Engineer: The target is a putative pterin-4-alpha-carbinolamine dehydratase from Gammaproteobacteria.

Target sequence: MAKADPNATKLTNAELEALGSTLFDWAVDASGETPRLVRKFLFANFADALAFTNRVGDAAEAANHHPLISLTWGEAVVEWWSHSAGGVTRNDIQMARTTDTLYSST

Starting minibinder: RVTIRANGPLPEEVERRVRELLEMPYGNAYQLARYTDENGDTRMALILVRRDDDDGALDVDVEVYLGADAEAVLAAQ

Predicted starting complex, target first:
């Protein structure tokens, strides 16, 4: 029996609270059946926003875990959640922190 | 129509974050914000947004809990 990946386990609201530093920068969107972490990133132009989304994409490929990215002029909205878990897992928290690091190194 | 309920006056940092959340098209969302109180201490706020697009009118309810109330509401989740 394969060992469960603890990063793939869906977090309860109490566990999200325990990792609460993420909630100061990311919102939880609970509108649908699947909660997700969401953050909007702002840029001076379209080219900078596009470059940022490509870096997020590279990180997603490296982690084999992929977000929803919505790109328009001067902004990118990134959403993390885990389909298999039906919500936010510790893996999504880590990817949100990675996303923040990519933004701050821009 | 936007209704905001809070357990005290909204600090500028919290009001800005509420405005940012209202620009997002989410139906229900929540986020934390930091603010500086009258004593210069950093405190936490919890912002909850509920959108109800019922009966052809958009109603947005925002609940803001400051300080100890924010901690209590978040812990009760």
């Amino acid at each position: 029996m394969a060992k469960a990946d603890p990063n793939a386990t869906k977090l309860t609201n109490a566990e999200l609270e325990a990792l609460g530093s993420t909630l100061f920068d990311w919102a939880v969107d609970a509108s649908g059946e699947t909660p997700r972490l969401v953050r909007k990133f702002l840029f001076a132009n379209f080219a900078d926003a596009l470059a940022f989304t490509n870096r997020v994409g590279d990180a997603a490929e490296a982690a084999n875990h992929h977000p929803l990215i919505s790109l328009t002029w001067g902004e990118a909205v990134v959403e993390w959640w885990s389909h298999s878990a039906g919500g936010v897992t510790r893996n999504d928290i880590q990817m949100a922190r990675t996303t923040d690091t990519l933004y701050s190194s821009t | 129509r936007v209704t905001i309920r809070a357990n005290g006056p909204l600090p500028e940092e919290v009001e800005r974050r509420v405005r940012e959340l209202l620009e997002m098209p989410y139906g229900n969302a929540y986020q934390l914000a930091r603010y500086t109180d009258e004593n210069g201490d950093t405190r936490m706020a919890l912002i909850l947004v509920r959108r109800d697009d019922d009966d052809g009118a958009l109603d947005v309810d925002v609940e803001v809990y400051l300080g100890a109330d924010a901690e209590a509401v978040l812990a009760a989740q």

Analyst: The structures and outcomes here are all predicted by computation, and none has been measured experimentally.

Engineer: The first trial is Q31->F, in the binder's second strand. What happens?

Analyst: It comes out behind the starting design in the prediction. Q31 hydrogen bonds to the backbone of target D25 and rests against W26 and A27. With phenylalanine, no reliable binding arrangement emerges. The ring has no polar group to make that bond and may be too bulky here.

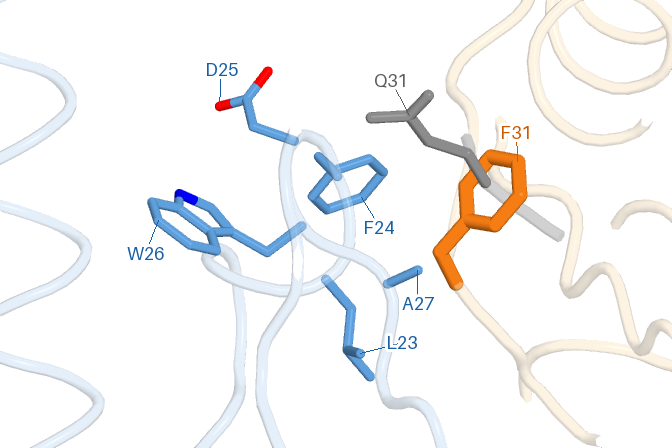
Q31->F near target D25, W26 and A27, with the old side chain gray, the new one orange and target residues blue. Here and below, any dashes link polar atoms that lie close in one sampled model; the text goes by what most predictions agree on, which may be fewer bonds.

Engineer: What about N28->R in the second strand, together with L48->F in the third?

Analyst: Predicted binding is improved, and this becomes the current lead. R28 keeps asparagine's backbone hydrogen bonds to target A30 and S31, and also packs against A30. Neither residue at binder position 48 touches the target consistently. The added packing may help, but the two replacements can't be credited separately.

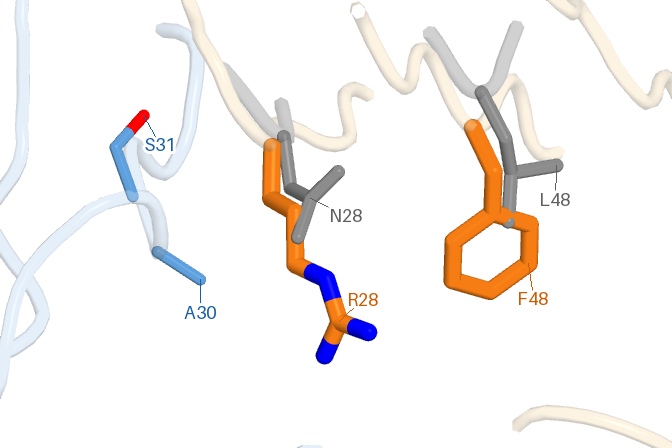
N28->R and L48->F, with target A30 and S31.

Engineer: How does Q31->T do on that lead?

Analyst: The modelled interaction gets stronger, so T31 is carried forward. In the lead, Q31 only lies against target W26 and A27. Threonine keeps the A27 contact and hydrogen bonds to the backbone of L23 and W26, while binder R17 gains a bond to the W26 backbone too. A hydroxyl on a short side chain seems well placed to reach the target's main chain.

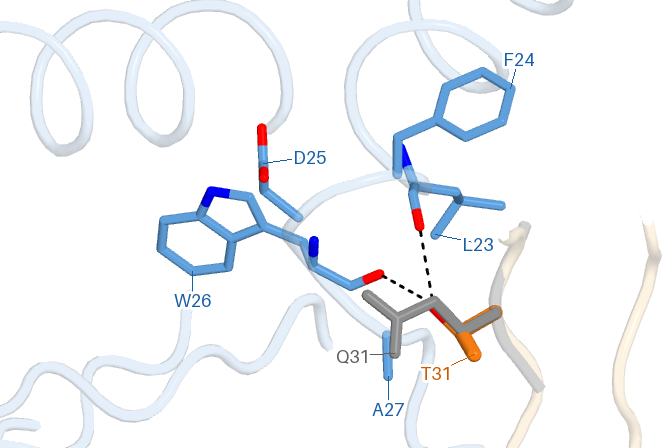
Q31->T beside target L23, W26 and A27.

Engineer: Next door on the same strand, what does L32->M do?

Analyst: Predicted binding is essentially unchanged, and the lead keeps leucine. Both residues make a backbone hydrogen bond with target L23 and pack against L23 and F24. Methionine gives up a contact with G20, but its flexible, nonpolar chain apparently fills much the same role.

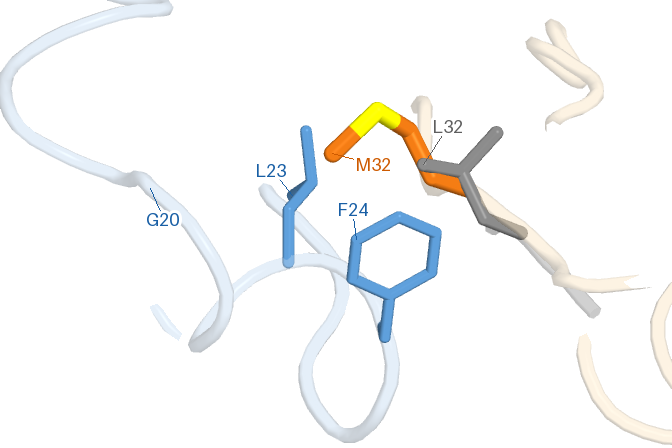
L32->M with target G20, L23 and F24.

Engineer: Suppose R34->V in the second strand is paired with M44->V in the third.

Analyst: The modelled interface deteriorates sharply, and the pair is dropped. Binder R34 and M44 both lie against target F24, and with two valines the complex has no dependable pose. The short side chains may leave that ring uncovered, though either replacement could be responsible.

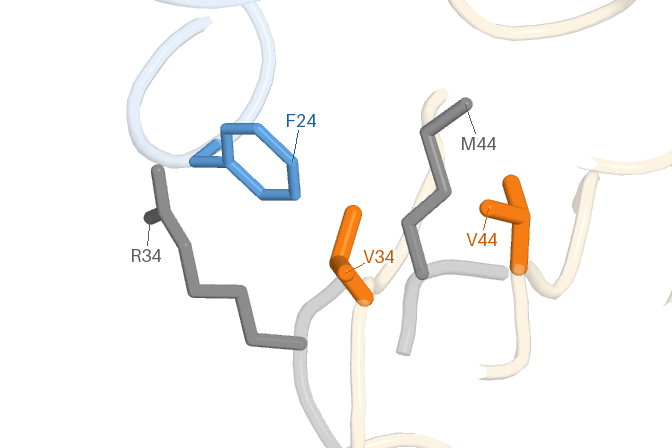
R34->V and M44->V near target F24, with the variant laid onto the earlier design's pose.

Engineer: And L32->I?

Analyst: The predicted effect is negative, so L32 stays. Isoleucine still touches target F24 but loses G20 and L23, including the backbone bond. Binder Y30 and T31 also lose their contacts with L23. Since methionine is tolerated, the likely problem is isoleucine's branch next to the backbone, which may keep the strand from seating closely.

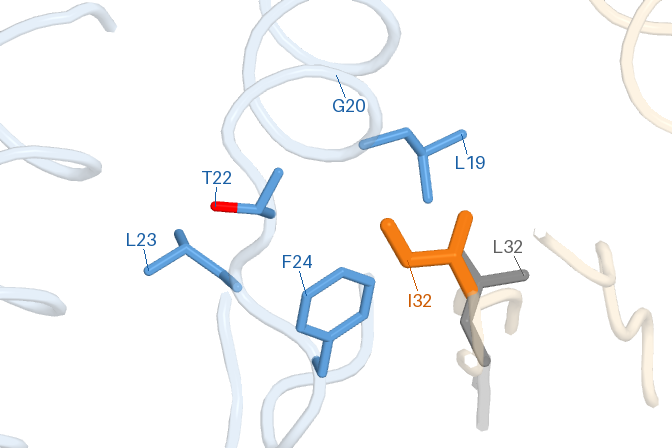
L32->I with target G20, L23 and F24.

Engineer: What does T31->I give?

Analyst: It comes out far behind in the prediction and is set aside. Isoleucine packs against target D25, W26 and A27, but can't make threonine's hydrogen bonds. The binder shifts, and its Y30 and L32 lose contacts with target L23. Binder R17 trades its bond to W26 for a salt bridge with D25. Both side chains at 31 are branched, which suggests that the hydroxyl, and perhaps the smaller size, is what matters.

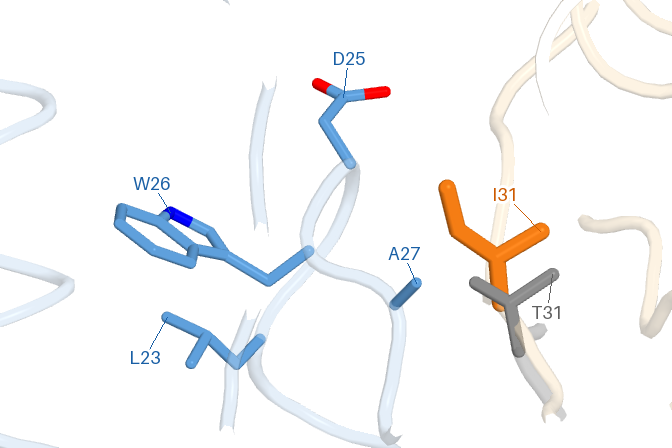
T31->I among target L23, D25, W26 and A27.

Engineer: In the loop before that strand, how does G27->V fare?

Analyst: The modelled interaction is about as strong as before, so the lead keeps glycine. The backbone hydrogen bond to target S31 persists, and valine adds packing against that serine. There seems to be room for a side chain, but this nonpolar contact brings no clear gain.

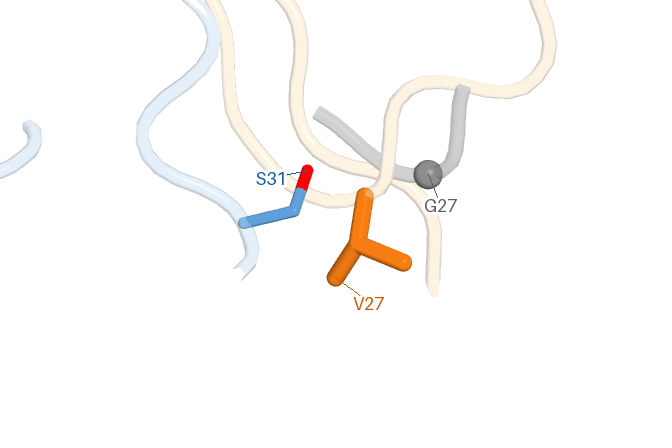
G27->V beside target S31.

Engineer: In the same loop, what about Y26->N with G27->Q?

Analyst: Predicted binding holds about level, and neither is kept. Y26 rests on target D29 and V38, whereas asparagine touches and hydrogen bonds to D29 but loses V38. Q27 retains the backbone bond to target S31. Elsewhere, binder E23 loses its salt bridge with target K40. The gains and losses may cancel.

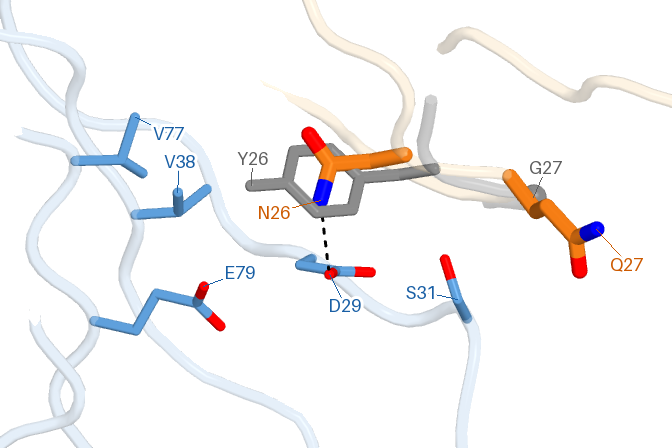
Y26->N and G27->Q with target D29, S31 and V38.

Engineer: What does Y26->M do by itself?

Analyst: The predicted effect is positive, and M26 joins the current lead. Methionine packs against target D29 and V38, just as tyrosine does, so the contacts don't explain the gain. A flexible chain might fit that surface more easily than a rigid ring.

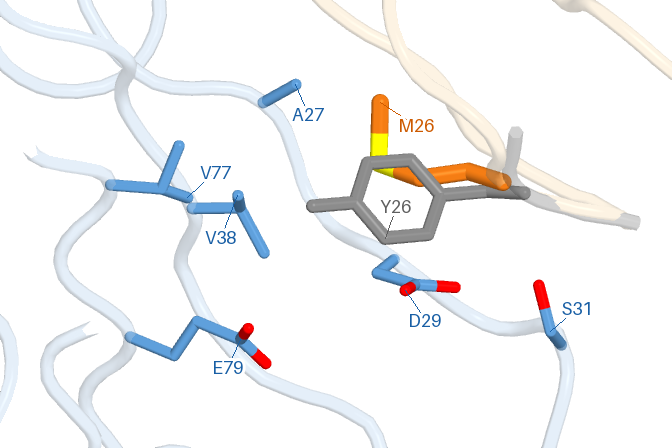
Y26->M with target D29 and V38.

Engineer: Back in the third strand, how about M44->R?

Analyst: It comes out roughly even in the prediction, so M44 remains. Arginine also lies against target F24, and binder R17 gains a hydrogen bond to that residue's backbone. Both long side chains can apparently cover the ring, whether charged or not.

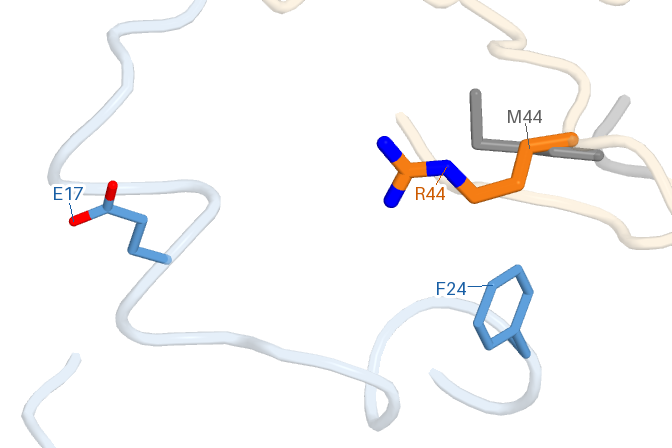
M44->R with target E17 and F24.

Engineer: What follows from E23->H, in the binder's first helix?

Analyst: Predicted binding shows no real change, and the lead is unaltered. E23 forms a salt bridge with target K40, which histidine only grazes. The pose shifts, and binder Y30 picks up a contact with target L11. The salt bridge appears dispensable, although the new packing could mask its loss.

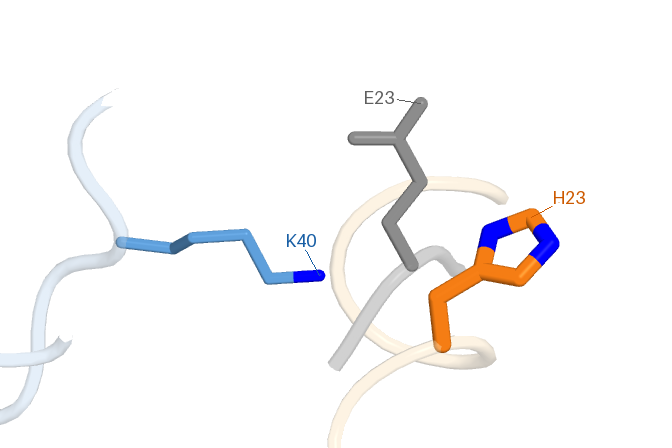
E23->H beside target K40.

Engineer: And A29->E with T31->S, both in the second strand?

Analyst: The modelled interaction gets much weaker, so both are discarded. In the lead, binder A29 just brushes target V28, D29 and A30, while T31 bonds to the backbone of L23 and W26. The variant has no trustworthy pose. Glutamate might be repelled by target D29, or serine might position its hydroxyl poorly without threonine's methyl group. This trial can't distinguish those possibilities.

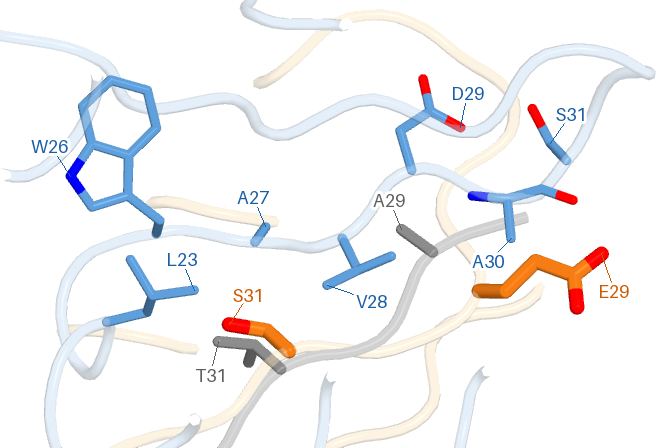
A29->E and T31->S along target L23, W26, A27 and D29.

Engineer: How does A29->I compare with the lead?

Analyst: The predicted effect is neutral, and alanine stays. In place of alanine's glancing contacts, isoleucine packs against target A27, and the pose shifts. A larger nonpolar group seems to be accommodated here without an advantage.

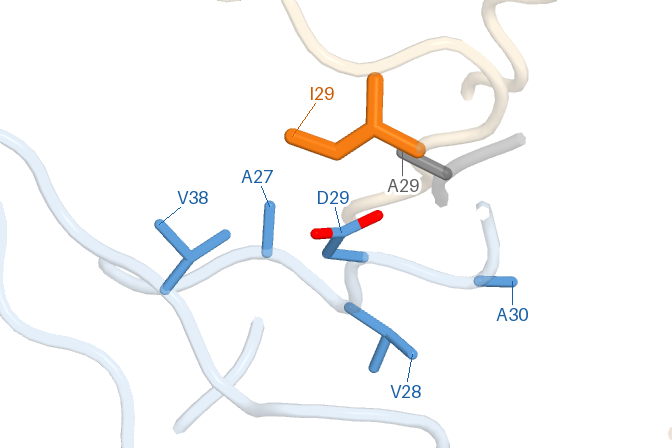
A29->I near target A27, V28 and D29.

Engineer: What happens with R34->Y, further along that strand?

Analyst: Predicted binding is greatly reduced, so R34 is retained. Arginine lies against target F24, but tyrosine loses that contact and scarcely reaches G20. Binder T31 and L32 also lose their hydrogen bonds to target L23, and L32 no longer packs against it. Arginine's long, flexible chain may cover F24 in a way that helps seat the whole strand.

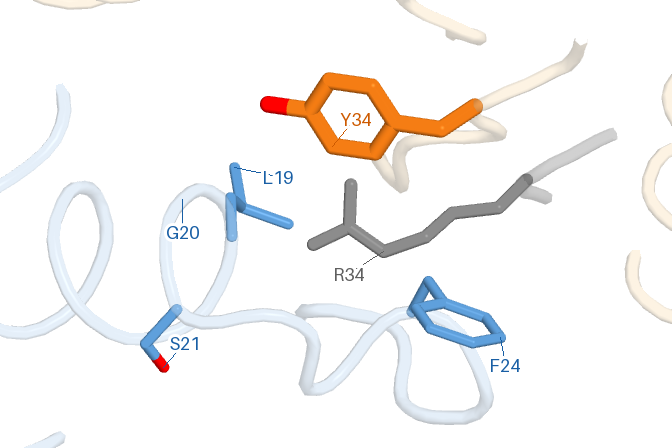
R34->Y near target G20 and F24.

Engineer: What about G27->S in the loop with Y30->F in the second strand?

Analyst: The modelled interface improves, making this the current lead. S27 keeps the backbone bond to target S31 and adds another hydrogen bond to it. F30 preserves tyrosine's backbone pairing with target V28 and its packing on L23 and V28, and also reaches T9, L11 and L16. Losing the hydroxyl plausibly suits this largely nonpolar patch. Binder F48 now touches target A8 and T9, although binder R28 comes near the similarly charged target K10. Neither replacement is tried alone, so the gain belongs to the pair.

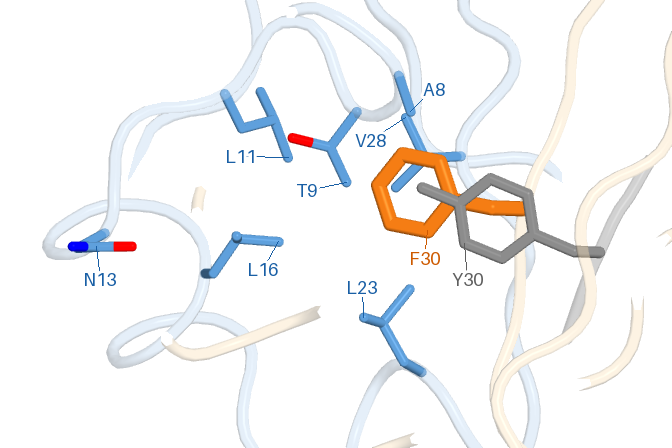
Y30->F among target T9, L11, L16, L23 and V28.

Engineer: On that lead, how do A29->M and L32->M do together in the second strand?

Analyst: They come out about level in the prediction, and neither is adopted. M29, like alanine, only skims the target strand around V28 and D29. M32 preserves leucine's backbone bond with target L23 and its packing on L23 and F24. Binder M26 loses target V38, while binder R28 moves away from target K10, changes that may offset each other.

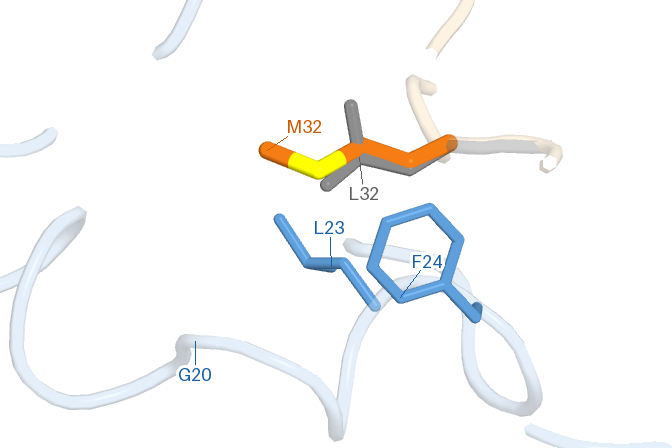
L32->M against target G20, L23 and F24.

Engineer: Which design is best overall?

Analyst: The one carrying Y26->M, G27->S, N28->R, Y30->F, Q31->T and L48->F. It comes out far ahead of the start in the prediction, with a confidently modelled interface.

Its sequence is: RVTIRANGPLPEEVERRVRELLEMPMSRAFTLARYTDENGDTRMALIFVRRDDDDGALDVDVEVYLGADAEAVLAAQ

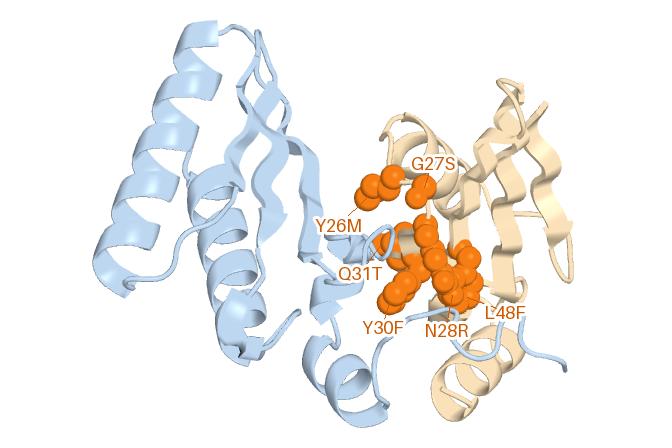
The whole final complex, with the target pale blue, the binder pale orange and side chains that differ from the start as orange spheres.

Engineer: So what does this target want from a binder?

Analyst: The predictions favor a closely seated strand, with the backbones of binder residues 28, 30 and 32 bonding to target A30 and S31, V28, and L23, respectively. Along it, they favor threonine at 31 to reach the target's backbone, and leucine or methionine at 32 against L23 and F24. Target F24 is also covered by binder R34 and by a long side chain at 44, either methionine or arginine.

Methionine is favored at binder position 26. S27 with F30, and R28 with F48, are supported as pairs. In the final model, F30 fills the nonpolar patch around target L11, L16 and L23, while binder R28 and R50 form salt bridges with target D5. Binder positions 23, 27 and 29 tolerate some variety.

The predictions argue against phenylalanine or isoleucine at binder position 31, isoleucine at 32 and tyrosine at 34, as well as valines at both 34 and 44, or E29 combined with S31. Above all, they favor keeping the hydrogen bonds to target L23 and the packing around F24 intact.